Biochemist: The target is cytochrome c-551 from an unclassified gammaproteobacterium: MAACGNPGPSGTPPDTGSGAAPGPRAAAPLTLAKKSGCLACHKVDGKLMGPAWTAVAERYRGDPDARNRLINKVKSGGAGNWTKVTGGMPMPPNYPRVSDEDITKLVDFVLALKK

The starting antibody Fv, numbered sequentially along each chain, is: VH: QVQLQQSGPGLVKPSGTLSLTCAVSGASISTVSYNSWVRQSPGRGLEWIGGIDYLGYKFYSPSLKSRVTMSVDQPKNQFSLHLTSVTAADTAVYYCARKEGGSDYWGQGTLVTVSS VL: DIQLTQSPSSLSVSVGDRVTITCRASQAINDHLAWYQQKPGKAPKLLLYAADMLQSGVPSRFSGSGSGTDFTLTISSLQPEDFATYYCQHMDLYIFFGGGTKVEIK

Folding the sequences together gives this model.
Amino acid sequence: MAACGNPGPSGTPPDTGSGAAPGPRAAAPLTLAKKSGCLACHKVDGKLMGPAWTAVAERYRGDPDARNRLINKVKSGGAGNWTKVTGGMPMPPNYPRVSDEDITKLVDFVLALKK
Amino acid sequence: QVQLQQSGPGLVKPSGTLSLTCAVSGASISTVSYNSWVRQSPGRGLEWIGGIDYLGYKFYSPSLKSRVTMSVDQPKNQFSLHLTSVTAADTAVYYCARKEGGSDYWGQGTLVTVSS
Amino acid sequence: DIQLTQSPSSLSVSVGDRVTITCRASQAINDHLAWYQQKPGKAPKLLLYAADMLQSGVPSRFSGSGSGTDFTLTISSLQPEDFATYYCQHMDLYIFFGGGTKVEIK
């Protein structure tokens, strides 16, 4: 089972990871994002089918409840606050295909992004 | 360029199984999408039957879920509906529908009559 | 379960009239509401998504508003091709339709 798009056994060419991501720490979560299928629908710096992850980070900056809400949303899927970007299409559930631990790492990475 | 072509019998006997197939052209069925079946009884409104996302997660209308099965045939680029134990109340025009982000596609509709 | 109640169930109107159709959700659904148009013998056609976003190719006389539980579709000046039945739809992983509003010529 894959997240957004056909993940296949082989990854895609290089991602958009650039100055937006911190050094070696950012590289590890981006590799995890690719393996989890997130990059079929998301980019760090731009929209695709879903919102840019920097836009997600900006929207929830300073919100102490956002981490748990996003973890739960990524697990269960569904439409959220980004329907104008997605065209109304809901995100599929990612749990249990992606583990609790990996979902948590990915959400923490997204929320730490700077524009 | 994405088109949906429905197929399946238009007459089903009571207590039998209604089976319909929706062939997708112009896109791979495994492309990011949400695929649904919707029906409309004569002179009545639209009723969603169920959906299947591109990861294979299935979501069925609560009122029909005990009788509904949906599936995907990736080699044939098709998704299908099976509704068991049909009665006259299941007589309707059945549509398949596919959403790809903001793009919205519908099949041509198939009238299925449940009659002896 | 989300239930969508449309009002009115039918309208008799003239070309040029402003038409307003409402849809009420049984619980808050954010902006997760679409509007469809259906003409006899045809599949439904998406008009608006996310409550107020106009679908590509749909004339600007169609507009939507609302959030939470109360939503409105407006046709600012009805054209002859707008006589049809209109449905609201809540789209998430589960999908629900309203009962429809038939817009007929007076």
């Amino acid at each position: 089972m894959a997240a957004c798009g056909n993940p296949g056994p082989s990854g895609t060419p290089p991602d958009t990871g650039s100055g937006a991501a911190p050094g070696p720490r950012a590289a590890a979560p981006l590799t995890l994002a690719k393996k989890s299928g997130c990059l079929a629908c998301h980019k760090v710096d731009g929209k695709l089918m879903g919102p840019a992850w920097t836009a997600v980070a900006e929207r929830y900056r300073g919100d102490p409840d956002a981490r748990n809400r996003l973890i739960n949303k990524v697990k269960s899927g569904g439409a959220g606050n980004w329907t104008k970007v997605t065209g109304g299409m809901p995100m599929p559930p990612n749990y249990p295909r992606v583990s609790d631990e990996d979902i948590t790492k990915l959400v923490d990475f997204v929320l730490a992004l700077k524009k | 360029q994405v088109q949906l072509q429905q197929s399946g019998p238009g007459l089903v006997k009571p207590s039998g199984t209604l089976s319909l197939t929706c062939a997708v052209s112009g896109a791979s069925i495994s492309t990011v999408s949400y695929n649904s079946w919707v029906r409309q009884s004569p002179g009545r409104g639209l009723e969603w039957i169920g959906g299947i996302d591109y990861l294979g997660y299935k979501f069925y209308s609560p009122s029909l879920k005990s009788r509904v099965t949906m599936s995907v045939d990736q080699p044939k680029n098709q998704f299908s509906l099976h509704l068991t134990s049909v009665t006259a109340a299941d007589t309707a025009v059945y549509y398949c529908a596919r959403k790809e982000g903001g793009s919205d596609y519908w099949g041509q509709g198939t009238l299925v009559t449940v009659s002896s | 379960d989300i239930q969508l109640t449309q009002s009115p169930s039918s309208l008799s109107v003239s070309v040029g009239d402003r038409v307003t159709i409402t849809c009420r959700a049984s619980q808050a659904i954010n902006d997760h509401l679409a509007w469809y148009q259906q003409k006899p013998g045809k599949a439904p056609k998406l008009l608006l998504y996310a409550a107020d976003m106009l679908q590509s190719g749909v004339p600007s006389r169609f507009s939507g508003s609302g959030s939470g539980t109360d939503f409105t579709l407006t046709i600012s000046s009805l054209q002859p091709e707008d006589f049809a039945t209109y449905y609201c739809q809540h789209m998430d992983l589960y999908i629900f339709f309203g009962g429809g509003t038939k817009v007929e010529i007076k």

Structural biologist: Every structure and binding outcome here is a computed prediction, with no assay behind it.

Biochemist: Suppose someone swaps in light His32Phe + Leu93Arg. Is that an upgrade for binding?

Structural biologist: No, a predicted downgrade. Light His32 hydrogen-bonds to the target's Gly80 backbone, and light Leu93 rests against target Gly78, Pro90 and Pro93. Phenylalanine cannot make that bond, and arginine brings charge to a nonpolar patch. Either could hurt, but the mutant has no reliable pose to inspect.

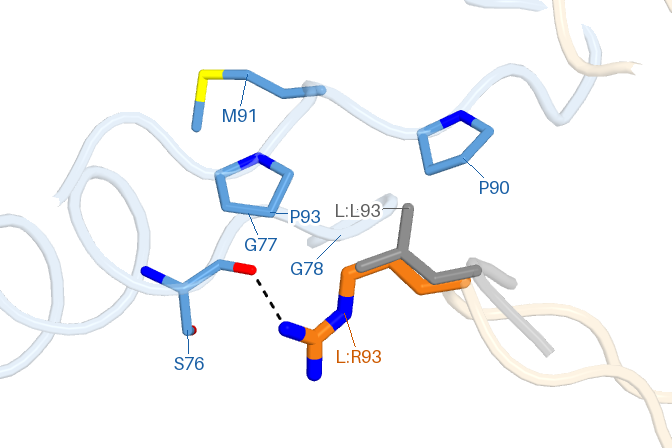
Light Leu93Arg near target Gly78, Pro90 and Pro93, with the old side chain gray, the new one orange and the target blue. Dashes in these pictures mark polar contacts in a single prediction; the discussion ignores those that don't recur across predictions.

Biochemist: Is heavy Leu55Met expected to increase affinity?

Structural biologist: No change is expected. Methionine keeps leucine's contact with target Pro92 and also reaches Arg97, apparently to little effect. The starting design stays.

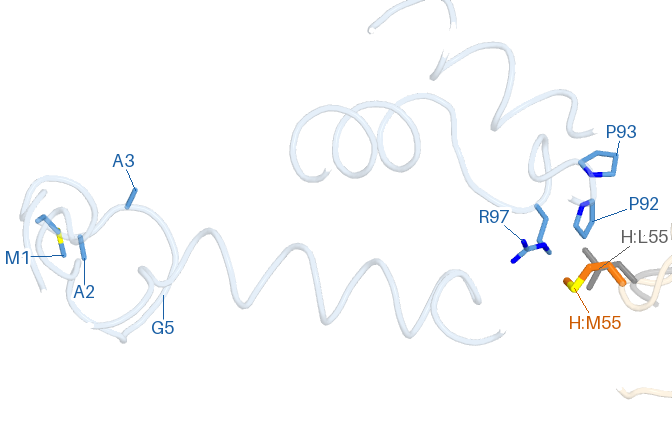
Heavy Leu55Met beside target Pro92 and Arg97.

Biochemist: Is the effect of heavy Lys99Ser + Glu100Val positive, negative or null?

Structural biologist: Negative, by prediction. Heavy Lys99 hydrogen-bonds to the target's Gly87 backbone and lies against Gly88, while heavy Glu100 only grazes target Met89. Serine is probably too short to stand in for lysine, though the paired mutations and an uncertain pose leave the cause open.

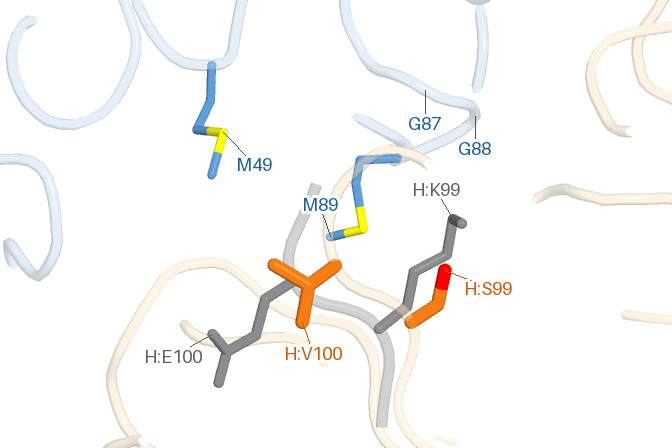
Heavy Lys99Ser + Glu100Val near target Gly87, Gly88 and Met89.

Biochemist: Is heavy Val32Pro + light Met91Gln a stronger binder than the starting design?

Structural biologist: Yes, predicted stronger, and it becomes the best design so far. In CDR-H1, proline keeps valine's contacts with target Cys41 and Met49 but drops Cys4 and Met89, the latter now touched by heavy Lys99. Light 91 barely meets the target either way. Proline may stiffen the loop, but the contacts don't explain the gain.

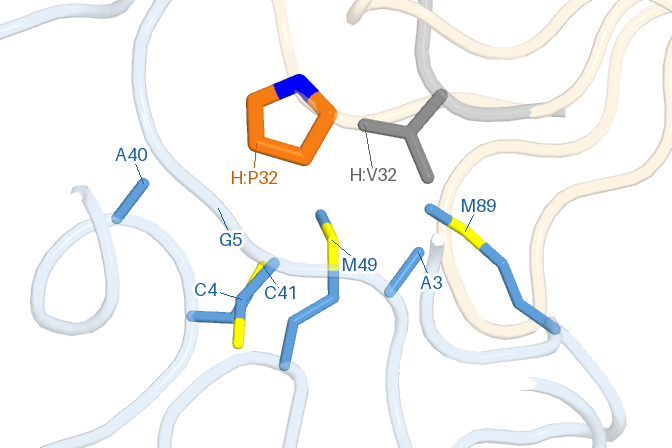
Heavy Val32Pro among target Cys4, Cys41, Met49 and Met89.

Biochemist: Is heavy Gly56Tyr + Glu100Met predicted to strengthen or weaken binding?

Structural biologist: Neither; predicted binding stays about the same, so we keep neither mutation. Heavy 56 has no lasting target contact as glycine or tyrosine, and heavy Met100, like the glutamate, only brushes target Met89.

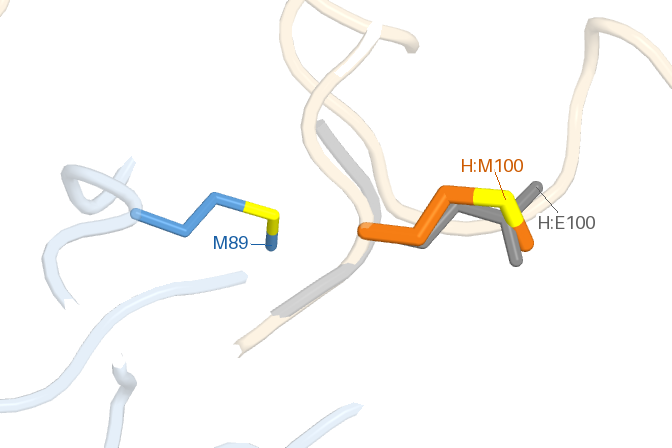
Heavy Glu100Met beside target Met89.

Biochemist: Would heavy Gly56Asn + Lys99Ile likely compromise the hold on the target?

Structural biologist: Yes, the predicted hold loosens. Heavy 56 still makes no steady contact. Heavy Ile99 touches target Met89 but loses Gly88 and, lacking lysine's amino group, the hydrogen bond to Gly87. That makes it the likelier culprit.

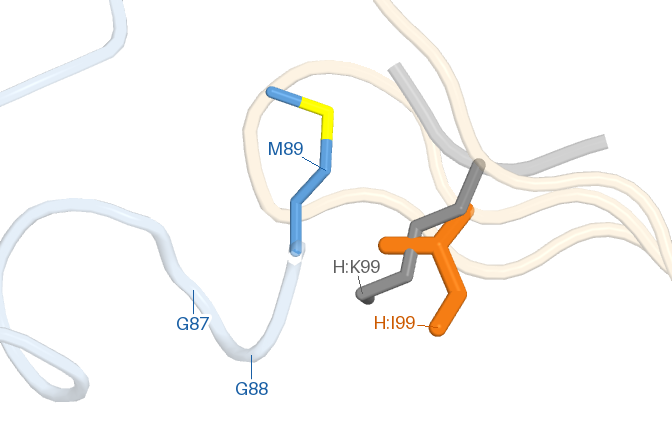
Heavy Lys99Ile near target Gly87, Gly88 and Met89.

Biochemist: Would swapping in heavy Tyr54Phe + Gly56Lys be an upgrade?

Structural biologist: No, the prediction is more of a wash, and we leave both out. Heavy Tyr54 touches target Ala3, Cys4 and Pro92 and hydrogen-bonds to the Cys4 backbone. Phenylalanine retains only Pro92, and heavy Lys56 finds no partner. The tyrosine's grip on the target's N-terminus therefore seems dispensable.

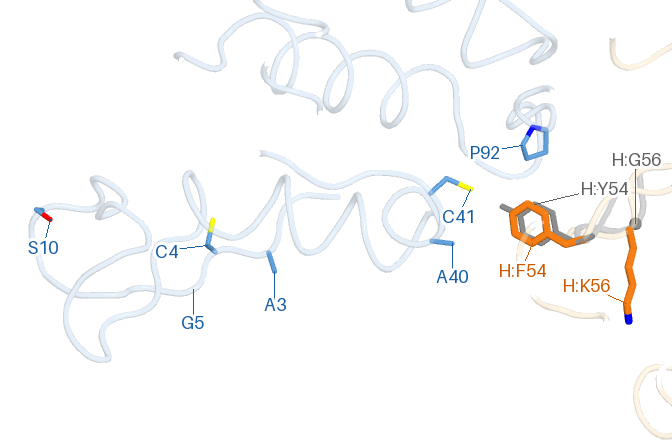
Heavy Tyr54Phe + Gly56Lys with target Ala3, Cys4 and Pro92.

Biochemist: Is heavy Leu55Phe expected to raise affinity?

Structural biologist: Yes, an increase is expected, making this the best design so far. Here the CDR-H2 leucine touches target Gly5, Asn6 and Pro92, whereas phenylalanine spans Ala3, Cys4, Pro92 and Arg97. Heavy Asp53 also replaces heavy Tyr54 against Pro92. A broad aromatic face plausibly suits the proline ring and arginine side chain better.

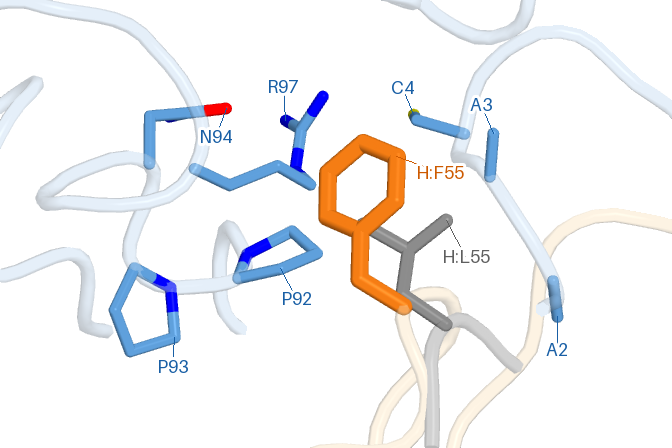
Heavy Leu55Phe among target Ala3, Cys4, Pro92 and Arg97.

Biochemist: What about light Tyr49Thr + Asp92Tyr: positive, negative or null?

Structural biologist: Strongly negative in the prediction. Light Tyr49, a framework residue, covers target Lys84 and Gly87. Light Asp92 sits against target Gly78 and Ala79, hydrogen-bonding to the Ala79 backbone. Shrinking the first could remove packing, and enlarging the second could crowd the target loop, but the mutant has no dependable pose to check.

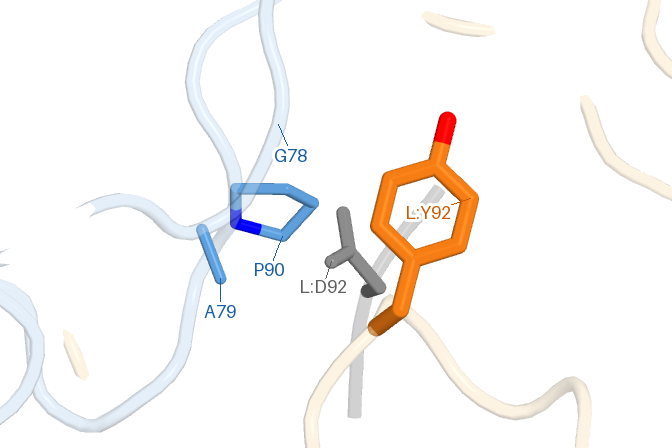
Light Asp92Tyr, laid onto the earlier design's pose, near target Gly78, Ala79 and Pro90.

Biochemist: Does heavy Phe55Leu + Tyr57Ser bind more strongly than the best design so far?

Structural biologist: No, it is predicted to be equivalent, so phenylalanine and tyrosine stay. Heavy Leu55 keeps only target Pro92, while heavy Ser57 touches target Pro93 as tyrosine does. Since phenylalanine beats leucine as a single mutation, the smaller residue at heavy 57 may be compensating.

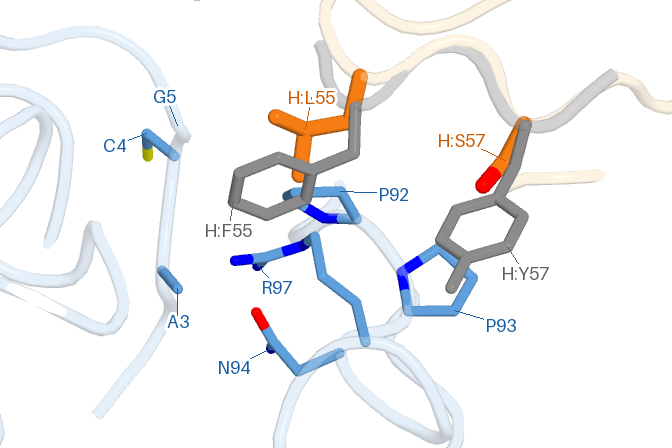
Heavy Phe55Leu + Tyr57Ser beside target Pro92, Pro93 and Arg97.

Biochemist: Does heavy Lys99Glu strengthen or weaken predicted binding?

Structural biologist: It is predicted to weaken it. Glutamate hydrogen-bonds to the target's Met89 backbone but gives up Gly87 and Gly88. Elsewhere, heavy Tyr34 loses target Pro90, light His32 loses target Thr83, and light Tyr49 loses target Lys84. This single mutation shows that lysine matters, probably because it can donate a hydrogen bond to a backbone carbonyl, which a carboxylate cannot.

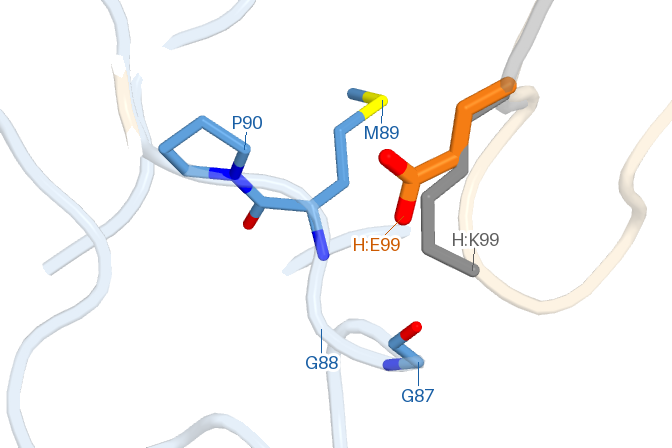
Heavy Lys99Glu near target Gly87, Gly88 and Met89.

Biochemist: Is heavy Tyr57Asn + Gly102Ala likely to compromise the hold?

Structural biologist: Unlikely; the predicted hold tightens, and this is now the best design so far. Heavy Asn57 keeps the contact with target Pro93 and adds a hydrogen bond to its backbone. Heavy 102 skims target Thr86 and Gly87 before and after, and heavy Tyr54 picks up target Asn6 and Ala40. The new bond is a plausible cause, though alanine may contribute.

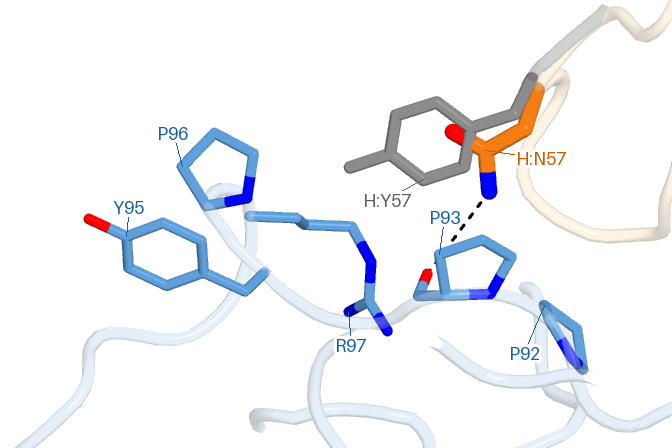
Heavy Tyr57Asn beside target Pro92 and Pro93.

Biochemist: Suppose we swap in heavy Glu100Arg + light Met53Glu. Is that an upgrade?

Structural biologist: Yes, a predicted upgrade, and both go into the best design so far. Heavy Arg100 lies against target Met49, which glutamate hardly reaches. In CDR-L2, light Glu53 keeps methionine's contact with target Lys84 and adds a salt bridge. Longer reach and complementary charge could each help, and this mutant cannot separate them.

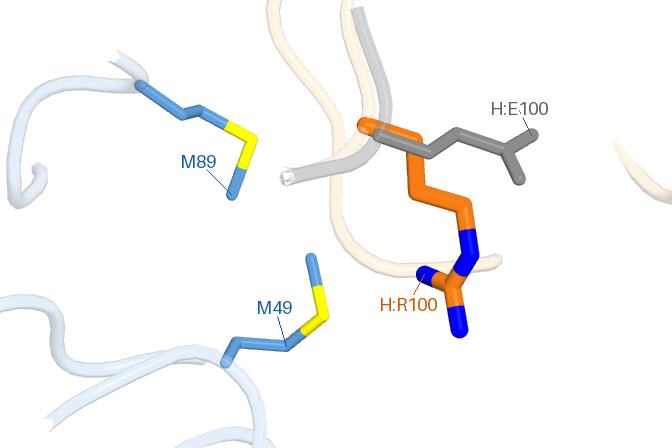
Heavy Glu100Arg near target Met49 and Met89.

Biochemist: Should we expect light His32Asn + Leu93Thr to increase affinity?

Structural biologist: No; a decrease is expected. Light Asn32 keeps target Ala79 and hydrogen-bonds to Thr83, but loses histidine's packing and backbone bond at Gly80. Light Thr93 barely reaches a surface that leucine covers across target Gly77, Gly78, Pro90 and Pro93. Both smaller side chains seem to fit less snugly.

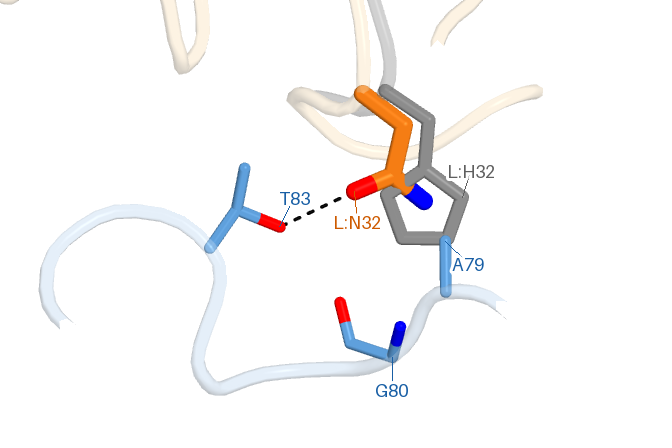
Light His32Asn beside target Ala79, Gly80 and Thr83.

Biochemist: Is the effect of heavy Ser30Tyr + Phe55Glu positive, negative or null?

Structural biologist: Negative, and by a large predicted margin. Heavy 30 has no steady contact in either form. Heavy Glu55 keeps target Pro92 and forms a salt bridge with Arg97, but loses Ala3, and heavy Asn57 loses its bond to target Pro93. The salt bridge may not repay the cost of putting charge against proline, though the tyrosine could share the blame.

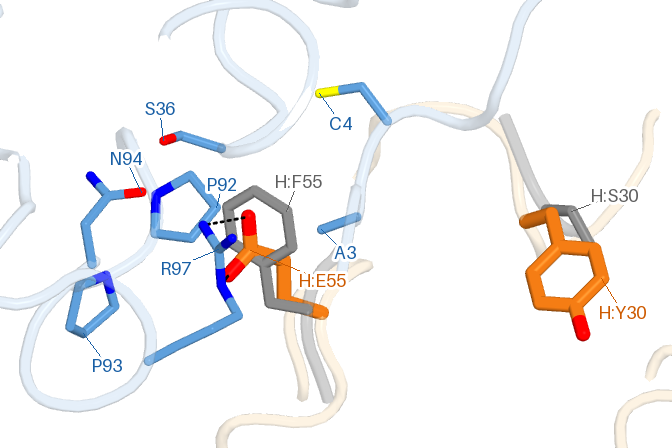
Heavy Ser30Tyr + Phe55Glu with target Ala3, Pro92, Pro93 and Arg97.

Biochemist: Which design comes out best overall?

Structural biologist: The one carrying heavy Val32Pro + Leu55Phe + Tyr57Asn + Glu100Arg + Gly102Ala and light Met53Glu + Met91Gln. It is predicted to bind far better than the start, with a confidently modelled interface: VH: QVQLQQSGPGLVKPSGTLSLTCAVSGASISTPSYNSWVRQSPGRGLEWIGGIDYFGNKFYSPSLKSRVTMSVDQPKNQFSLHLTSVTAADTAVYYCARKRGASDYWGQGTLVTVSS VL: DIQLTQSPSSLSVSVGDRVTITCRASQAINDHLAWYQQKPGKAPKLLLYAADELQSGVPSRFSGSGSGTDFTLTISSLQPEDFATYYCQHQDLYIFFGGGTKVEIK

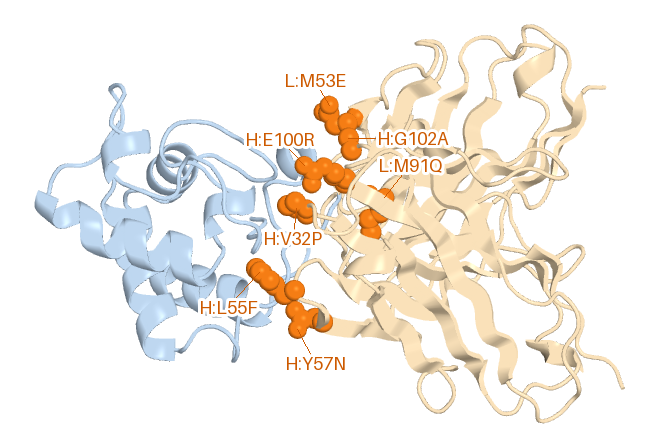
The final complex, with the target pale blue, the binder pale orange and side chains that differ from the start as orange spheres.

Biochemist: So what does this target want from a binder?

Structural biologist: The predictions favor hydrogen bonds to its exposed loop backbone and nonpolar packing on its prolines. The firmest evidence, from single mutations, supports lysine at heavy 99, facing target Gly87, and phenylalanine at heavy 55, against target Pro92 and Arg97.

Paired mutations suggest a small polar residue at heavy 57 for target Pro93, an acid at light 53 for target Lys84, and heavy Pro32 and Arg100 around target Met49. They also favor keeping light His32, Asp92 and Leu93 along target Gly77 to Gly80, and light Tyr49 over target Gly87. Heavy 56 appears to offer little.

The predictions argue against replacing heavy Lys99, putting an acid at heavy 55, or trading those light-chain contacts for a poorer fit, even when a new hydrogen bond or salt bridge appears in return.